# Designing a minibinder against a prepilin-type protein

The target is a prepilin-type cleavage/methylation domain-containing protein from Alphaproteobacteria, possibly just one domain of it. The site covers one face of a helix, the neighboring strands and a connecting loop.

Target sequence: MILALGLILSLQAVTQARHAAAMAWEVRRAHTLLTHLMESAPRSFDEQQGDSDGFSWRVEVQLTGAERPVEVCRRSTTLTNIRSGRNYSAATLEACPPADPA

Starting binder, 87 residues: SEEYKKAKRAIERAFKVVEREMREMERENPDQSRKFRRLGRRFRALKKLLKTASEETLPRIAALLLRLLRMSLFPVTPDDDPPAAAA

Co-folded model of the target and the binder:
Amino acid sequence: MILALGLILSLQAVTQARHAAAMAWEVRRAHTLLTHLMESAPRSFDEQQGDSDGFSWRVEVQLTGAERPVEVCRRSTTLTNIRSGRNYSAATLEACPPADPA
Amino acid sequence: SEEYKKAKRAIERAFKVVEREMREMERENPDQSRKFRRLGRRFRALKKLLKTASEETLPRIAALLLRLLRMSLFPVTPDDDPPAAAA
Repeated sequence: MILALGLILSLQAVTQARHAAAMAWEVRRAHTLLTHLMESAPRSFDEQQGDSDGFSWRVEVQLTGAERPVEVCRRSTTLTNIRSGRNYSAATLEACPPADPA
Repeated sequence: SEEYKKAKRAIERAFKVVEREMREMERENPDQSRKFRRLGRRFRALKKLLKTASEETLPRIAALLLRLLRMSLFPVTPDDDPPAAAA
């Protein structure tokens, strides 16, 4: 009885450790991809999207109400883990992209 | 001049927008309060320069504000929903 309880508790601890490691790795991957997208995505008001590293991603740029000469935009990136549905997001403030020819 | 007043008001509005956005993002990311405070000090220093800026100095202040913004200020907050709930 005591040995069986000890085995069950040990298996539970191993399972929880594996879940924590997997989550930490996913968060690290998500953060890396978000950083790359925040830095490398084209500077455009057009919404950008794609798939990478098991994530579906979207980048959008929104006006914040500031005007020339200091147009401030919010760049927002959202990732969704395709398998789990877990979401990650990041945002930054930046100079607005050039206006597109309408 | 009217051009000076117009430009200064636009820059002041930009400072208000940045203040609002930084407060909201800091509220959403309390574990990064030190980063937001550090950026806030640089932001406030630039705001002081705006108060005494000449017409020739305004474009430089605007450029400096925009350069301060081009930083990865606001890292990720994972979805708070449990992963098992999915979506």

All structures and binding effects here were computed, not measured, and may be mistaken. The starting binder had no reliable pose on the target. Each variant was built from, and compared with, the best design up to that point, called the working design.

## 1. F74->V and P75->F

With F74->V and P75->F, predicted binding was far stronger. The binder now adopted a defined pose. Its V74 lay against target A91 and shared a backbone hydrogen bond with it, while its F75 nestled against target H31, L34 and A90.

Valine favors strands, and replacing proline restores a backbone NH, so the pair plausibly helped this segment pair with the target's strand while adding a hydrophobic anchor. Neither mutation was tested alone. Both entered the working design.

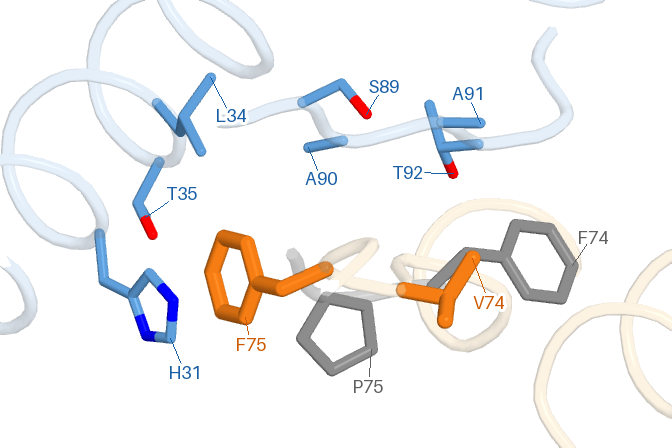
F74->V and P75->F near target H31, L34, A90 and A91, with old side chains in gray, new ones in orange and target residues in blue. These views use one predicted model apiece and draw its polar contacts as dashes; the text goes by what most predictions agree on, which may be fewer bonds.

## 2. V18->L and V74->G

The variant carrying V18->L and V74->G scored far below the working design and had no reliable pose. Binder V18, in the first helix, had touched target V72, and binder V74 had paired with target A91. Glycine can still make backbone hydrogen bonds, but its flexibility may have loosened the strand. The larger leucine could also have crowded the helix contact. Both were dropped.

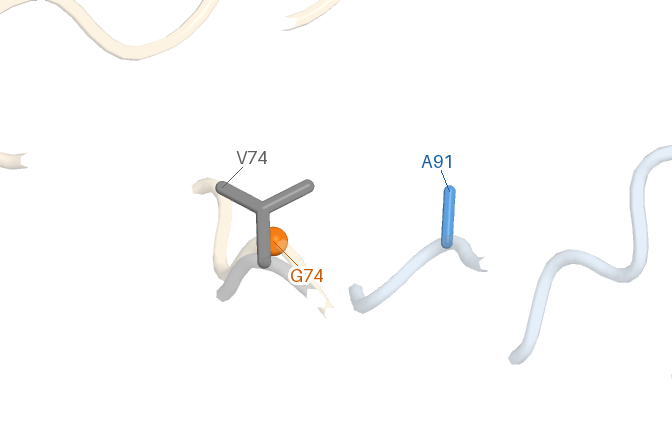
V74->G beside target A91.

## 3. L66->M and F75->W

L66->M with F75->W left predicted binding about the same. In the binder's third helix, methionine met target V70 and A95 just as leucine had. Tryptophan kept target H31 and L34 but lost A90. Both spots seemed to tolerate another large hydrophobic residue, but the pair offered no gain and was not kept.

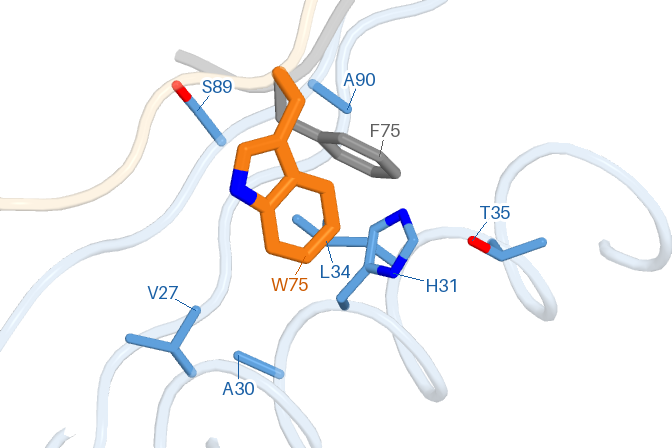
F75->W near target H31, L34 and A90.

## 4. L69->F and D81->L

Together, L69->F and D81->L were predicted to destabilize the complex. Binder L69 had fitted among target V72, L93 and E94. Phenylalanine retained only L93 of these, though it gained a backbone hydrogen bond to target T92, and binder V74 stopped resting against target A91. A rigid ring may suit this spot poorly.

In the binder's tail, position 81 merely exchanged a faint contact with target R86 for one with target H19. The working design stayed as it was.

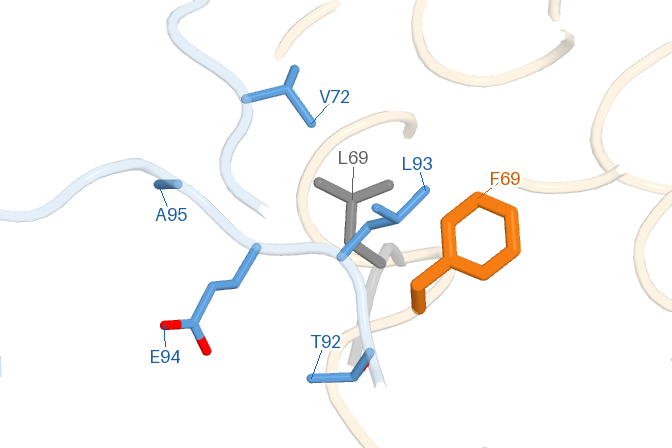
L69->F among target V72, T92, L93 and E94.

## 5. M25->L and S72->D

Predicted binding became far weaker with M25->L and S72->D. Binder M25 had reached target A91 and L93, whereas leucine lay against target R74. Binder S72 had hydrogen-bonded to target T92 and the backbone of L93, but aspartate only grazed T92. The binder also lost its V74 pairing with target A91 and its R13 salt bridge to target E67.

Aspartate cannot donate a hydrogen bond as serine does, and its charge is costly to bury. Either mutation might have shifted the pose, and neither was retained.

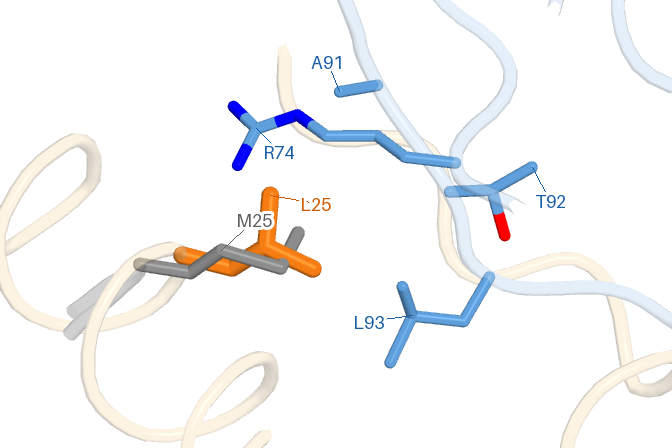
M25->L near target R74, A91 and L93.

## 6. L69->I and V74->A

L69->I plus V74->A scored level with the working design. Isoleucine preserved the contacts with target V72, L93 and E94. Alanine gave up the packing against target A91 but kept the backbone hydrogen bond, and binder L73 gained one to target T92. This suggested that backbone pairing mattered more at position 74 than side-chain bulk. The pair was not adopted.

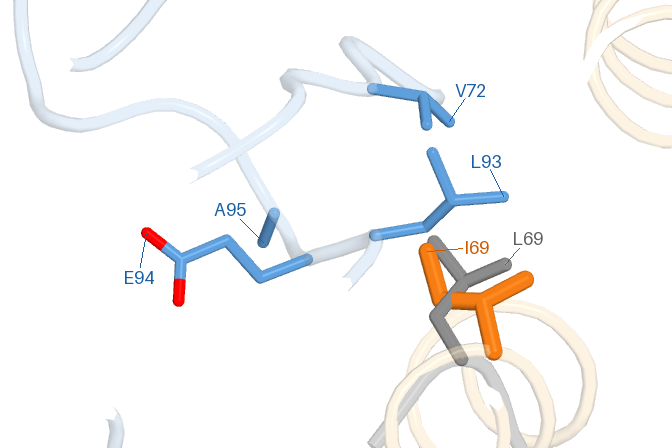
L69->I beside target V72, L93 and E94.

## 7. E28->P and F75->L

Combining E28->P with F75->L weakened predicted binding. Proline removed the salt bridge from binder position 28 to target R74, and it can also distort a helix. Leucine only skimmed target H31, T35, S89 and A90, where phenylalanine had sat firmly, perhaps because it was too small to fill the space. Binder M25 picked up target T92, while binder V74 lost its packing against target A91. Both mutations were discarded.

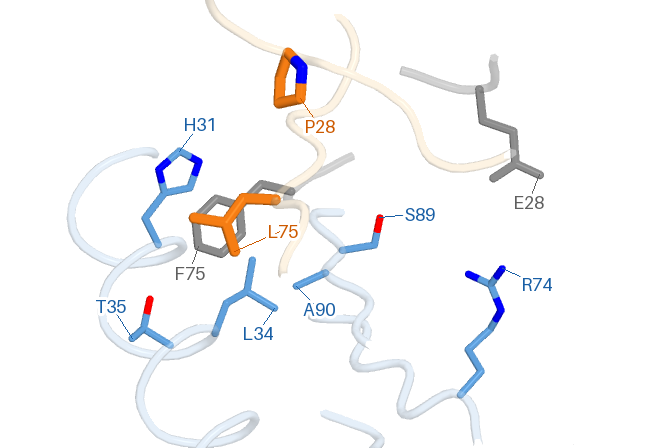
F75->L and E28->P near target H31, L34, R74 and A90.

## 8. L66->F and L69->M

L66->F and L69->M were predicted to stabilize the complex. Their partners did not change: target V70 and A95 for position 66, and target V72, L93 and E94 for position 69. The new contacts arose in the binder's first helix, where A10 met target E67 and V17 met target G65 and V72.

A broader ring next to a flexible methionine may have let both helices settle more closely, though the contacts did not reveal which mutation mattered. Both joined the working design.

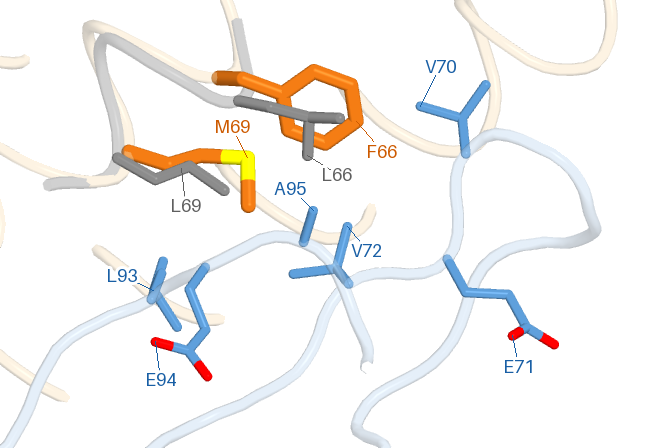
L69->M and L66->F against target V70, V72, L93, E94 and A95.

## 9. A10->G and E28->Y

The pair A10->G and E28->Y scored far below the working design. Binder A10 had rested on target E67, but glycine only brushed target E67, R68 and P69. Tyrosine lost the salt bridge to target R74 and found no lasting partner. Glycine's poor helix propensity and the missing negative charge were both plausible causes, and the variant was set aside.

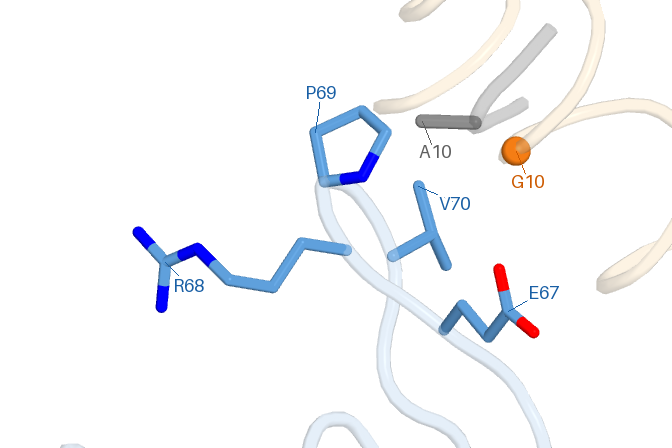
A10->G beside target E67, R68 and P69.

## 10. F66->H and V74->P

F66->H with V74->P made predicted binding far weaker, leaving no dependable pose. Histidine put a polar ring where binder F66 had covered the nonpolar target V70 and A95. Proline removed the backbone NH at binder position 74, which probably interfered with pairing to target A91. The two effects could not be separated, and neither mutation went forward.

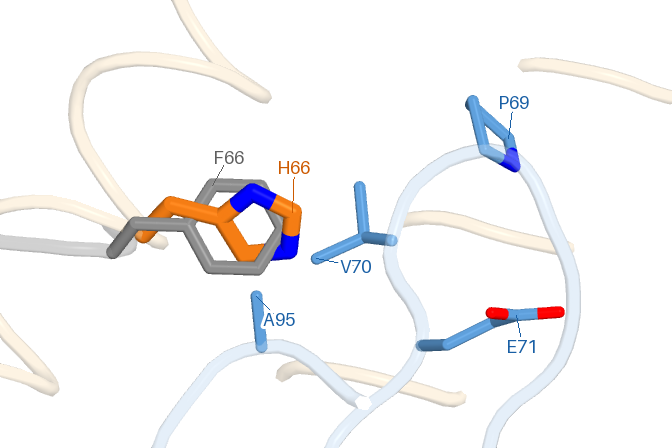
F66->H near target V70 and A95.

## 11. A14->S and V17->I

A14->S and V17->I were predicted to destabilize the complex. Binder A14 had sat against target V70, while the more polar serine made only a glancing contact with target V72. Binder V17 had spanned target T64, G65, A66 and V72, but isoleucine kept just T64 and V72. This helix face apparently fitted too closely to welcome added polarity or bulk. The working design was unchanged.

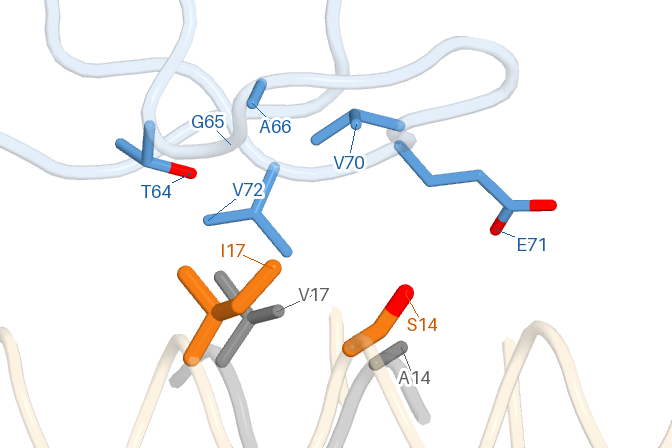
V17->I and A14->S near target T64, G65, A66, V70 and V72.

## 12. M22->L and D79->E

Predicted binding was essentially unchanged by M22->L and D79->E. Leucine firmed up a marginal contact with target L93, but binder A10 lost touch with target E67. Neither acidic residue at position 79, in the binder's tail, engaged the target consistently. The small gain and loss may have canceled, and the pair was left out.

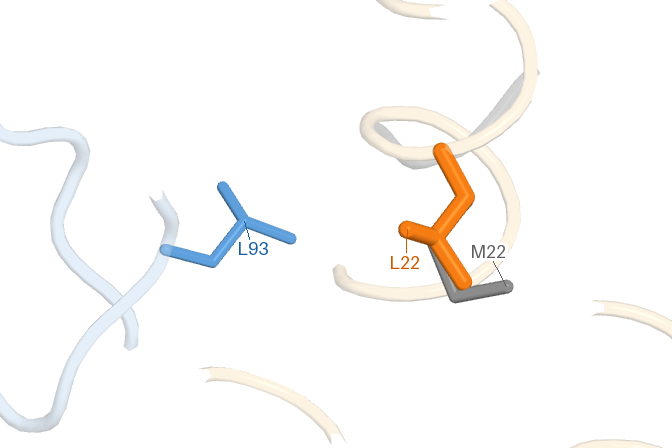
M22->L beside target L93.

## 13. R70->S and A85->Y

The variant with R70->S and A85->Y scored about the same as the working design. At binder position 70, arginine and serine alike only grazed target T92 and L93. Near the binder's end, alanine had brushed target S84, and tyrosine made no persistent contact. Both positions seemed peripheral in this pose, so neither mutation was carried on.

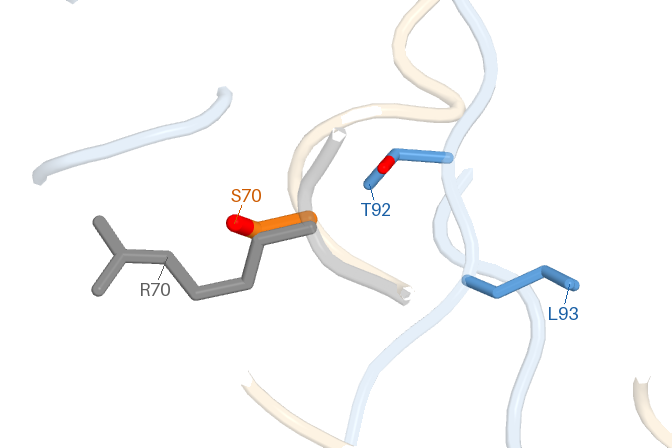
R70->S near target T92 and L93.

## 14. M25->P and M69->Y

M25->P and M69->Y were predicted to destabilize the complex greatly. Proline, a helix breaker, gave up target A91 and L93. Tyrosine only skimmed target T92 and L93, echoing phenylalanine's reduced contacts at position 69.

The binder appeared to shift. Its F66 gained target V72 and E94, and its R70 formed a salt bridge to that E94. Meanwhile, its A10 left target E67, and its V17 and R20 let go of target T64. The variant was rejected.

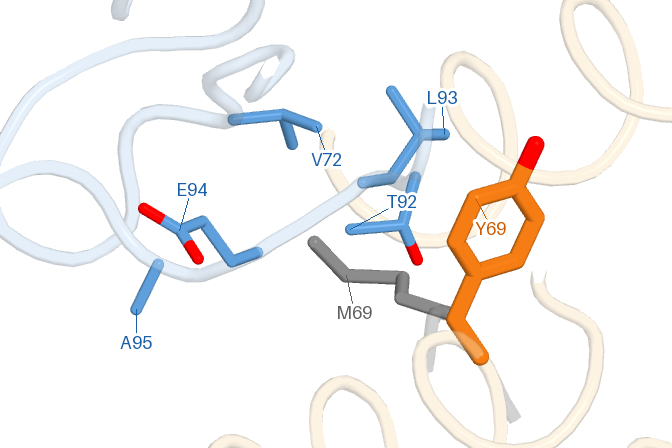
M69->Y near target V72, T92, L93 and E94.

## 15. E21->Q and D81->M

With E21->Q and D81->M, predicted binding was stronger. Glutamine touched target T64 and L93 as glutamate had, but without the charge. Binder D81 had lacked a steady partner, whereas methionine lay across target M23, E26, V27 and R86. Nearby, binder D80 gained a salt bridge to target R86, and binder P82 settled against target M23 and A24.

Methionine plausibly fastened the tail to the target's helix, although glutamine may have contributed too. Leucine had not made these contacts in variant 4, so reach and flexibility may have mattered. Both mutations entered the working design.

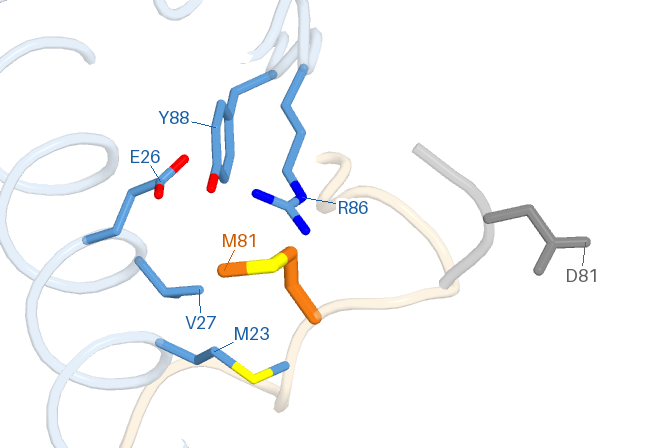
D81->M near target M23, E26, V27 and R86, with the old binder laid onto the new pose.

## 16. L73->M and P78->T

L73->M together with P78->T scored below the working design. Methionine kept leucine's contacts with target M38 and T92, adding target T35 and a backbone hydrogen bond to T92. Binder V76 also gained packing against target S89.

However, binder P78 had lain along target R86, N87 and Y88, and threonine hardly reached N87. Binder V74, T77 and D80 lost their packing or salt bridge with target A91, V27 and R86, respectively. Proline's rigidity had probably helped position the tail. The pair was dropped.

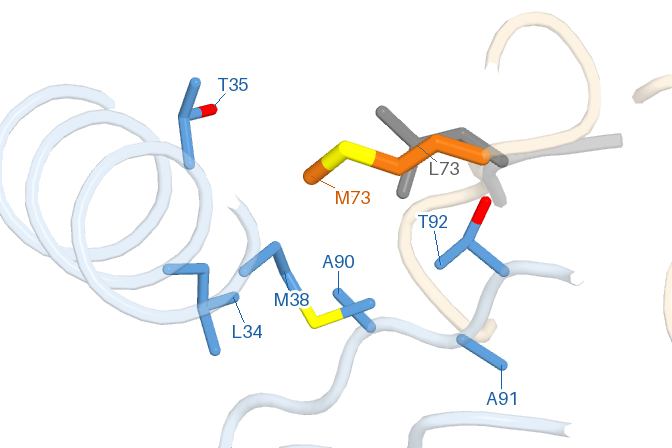
L73->M near target T35, M38 and T92.

## 17. A10->V and E28->Y

Predicted binding was far weaker with A10->V and E28->Y. Valine kept target E67 and added V70, while tyrosine again forfeited the salt bridge to target R74. In the tail, binder T77, M81 and P82 lost target V27, E26 and M23, respectively.

Every variant replacing binder E28 had fared worse, which pointed to that salt bridge, although E28 was never mutated alone. Neither mutation was kept.

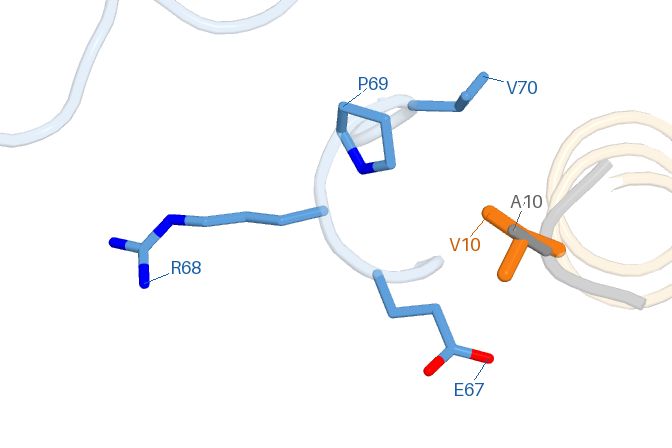
A10->V near target E67 and V70.

## The resulting design and what the target favors

The best design was variant 15, which scored far above the start and had a confidently predicted interface. It carried E21->Q, L66->F, L69->M, F74->V, P75->F and D81->M.

Final sequence: SEEYKKAKRAIERAFKVVERQMREMERENPDQSRKFRRLGRRFRALKKLLKTASEETLPRIAALLFRLMRMSLVFVTPDDMPPAAAA

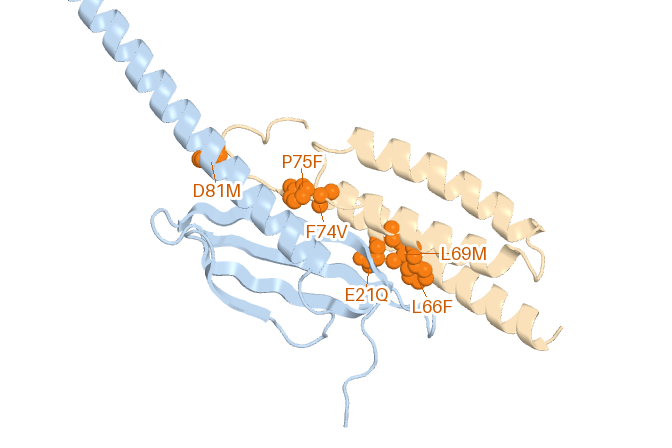
The whole final complex, with the target in pale blue, the binder in pale orange and side chains that differ from the start as orange spheres.

Since mutations came in pairs, single-position preferences remain inferences. The predictions favored a short binder strand, with V74 and V76 pairing to the backbone of target A91 and S89. Position 74 accepted valine or alanine, and position 75 suited a large aromatic against target H31 and L34.

Around target V70, V72, L93 and A95, they favored nonpolar side chains on the binder: small A14 and V17, methionine at 25, a large hydrophobe at 66 and a nonaromatic one at 69. Useful polar contacts appeared to be binder S72 with target T92 and L93, and binder E28 with target R74. In the tail, they favored rigid P78 and a methionine at 81 reaching the target's helix.

The changes to avoid, by these predictions, were glycine or proline at binder position 74, proline in the first helix, aromatics at 69, aspartate at 72 and loss of the acid at 28.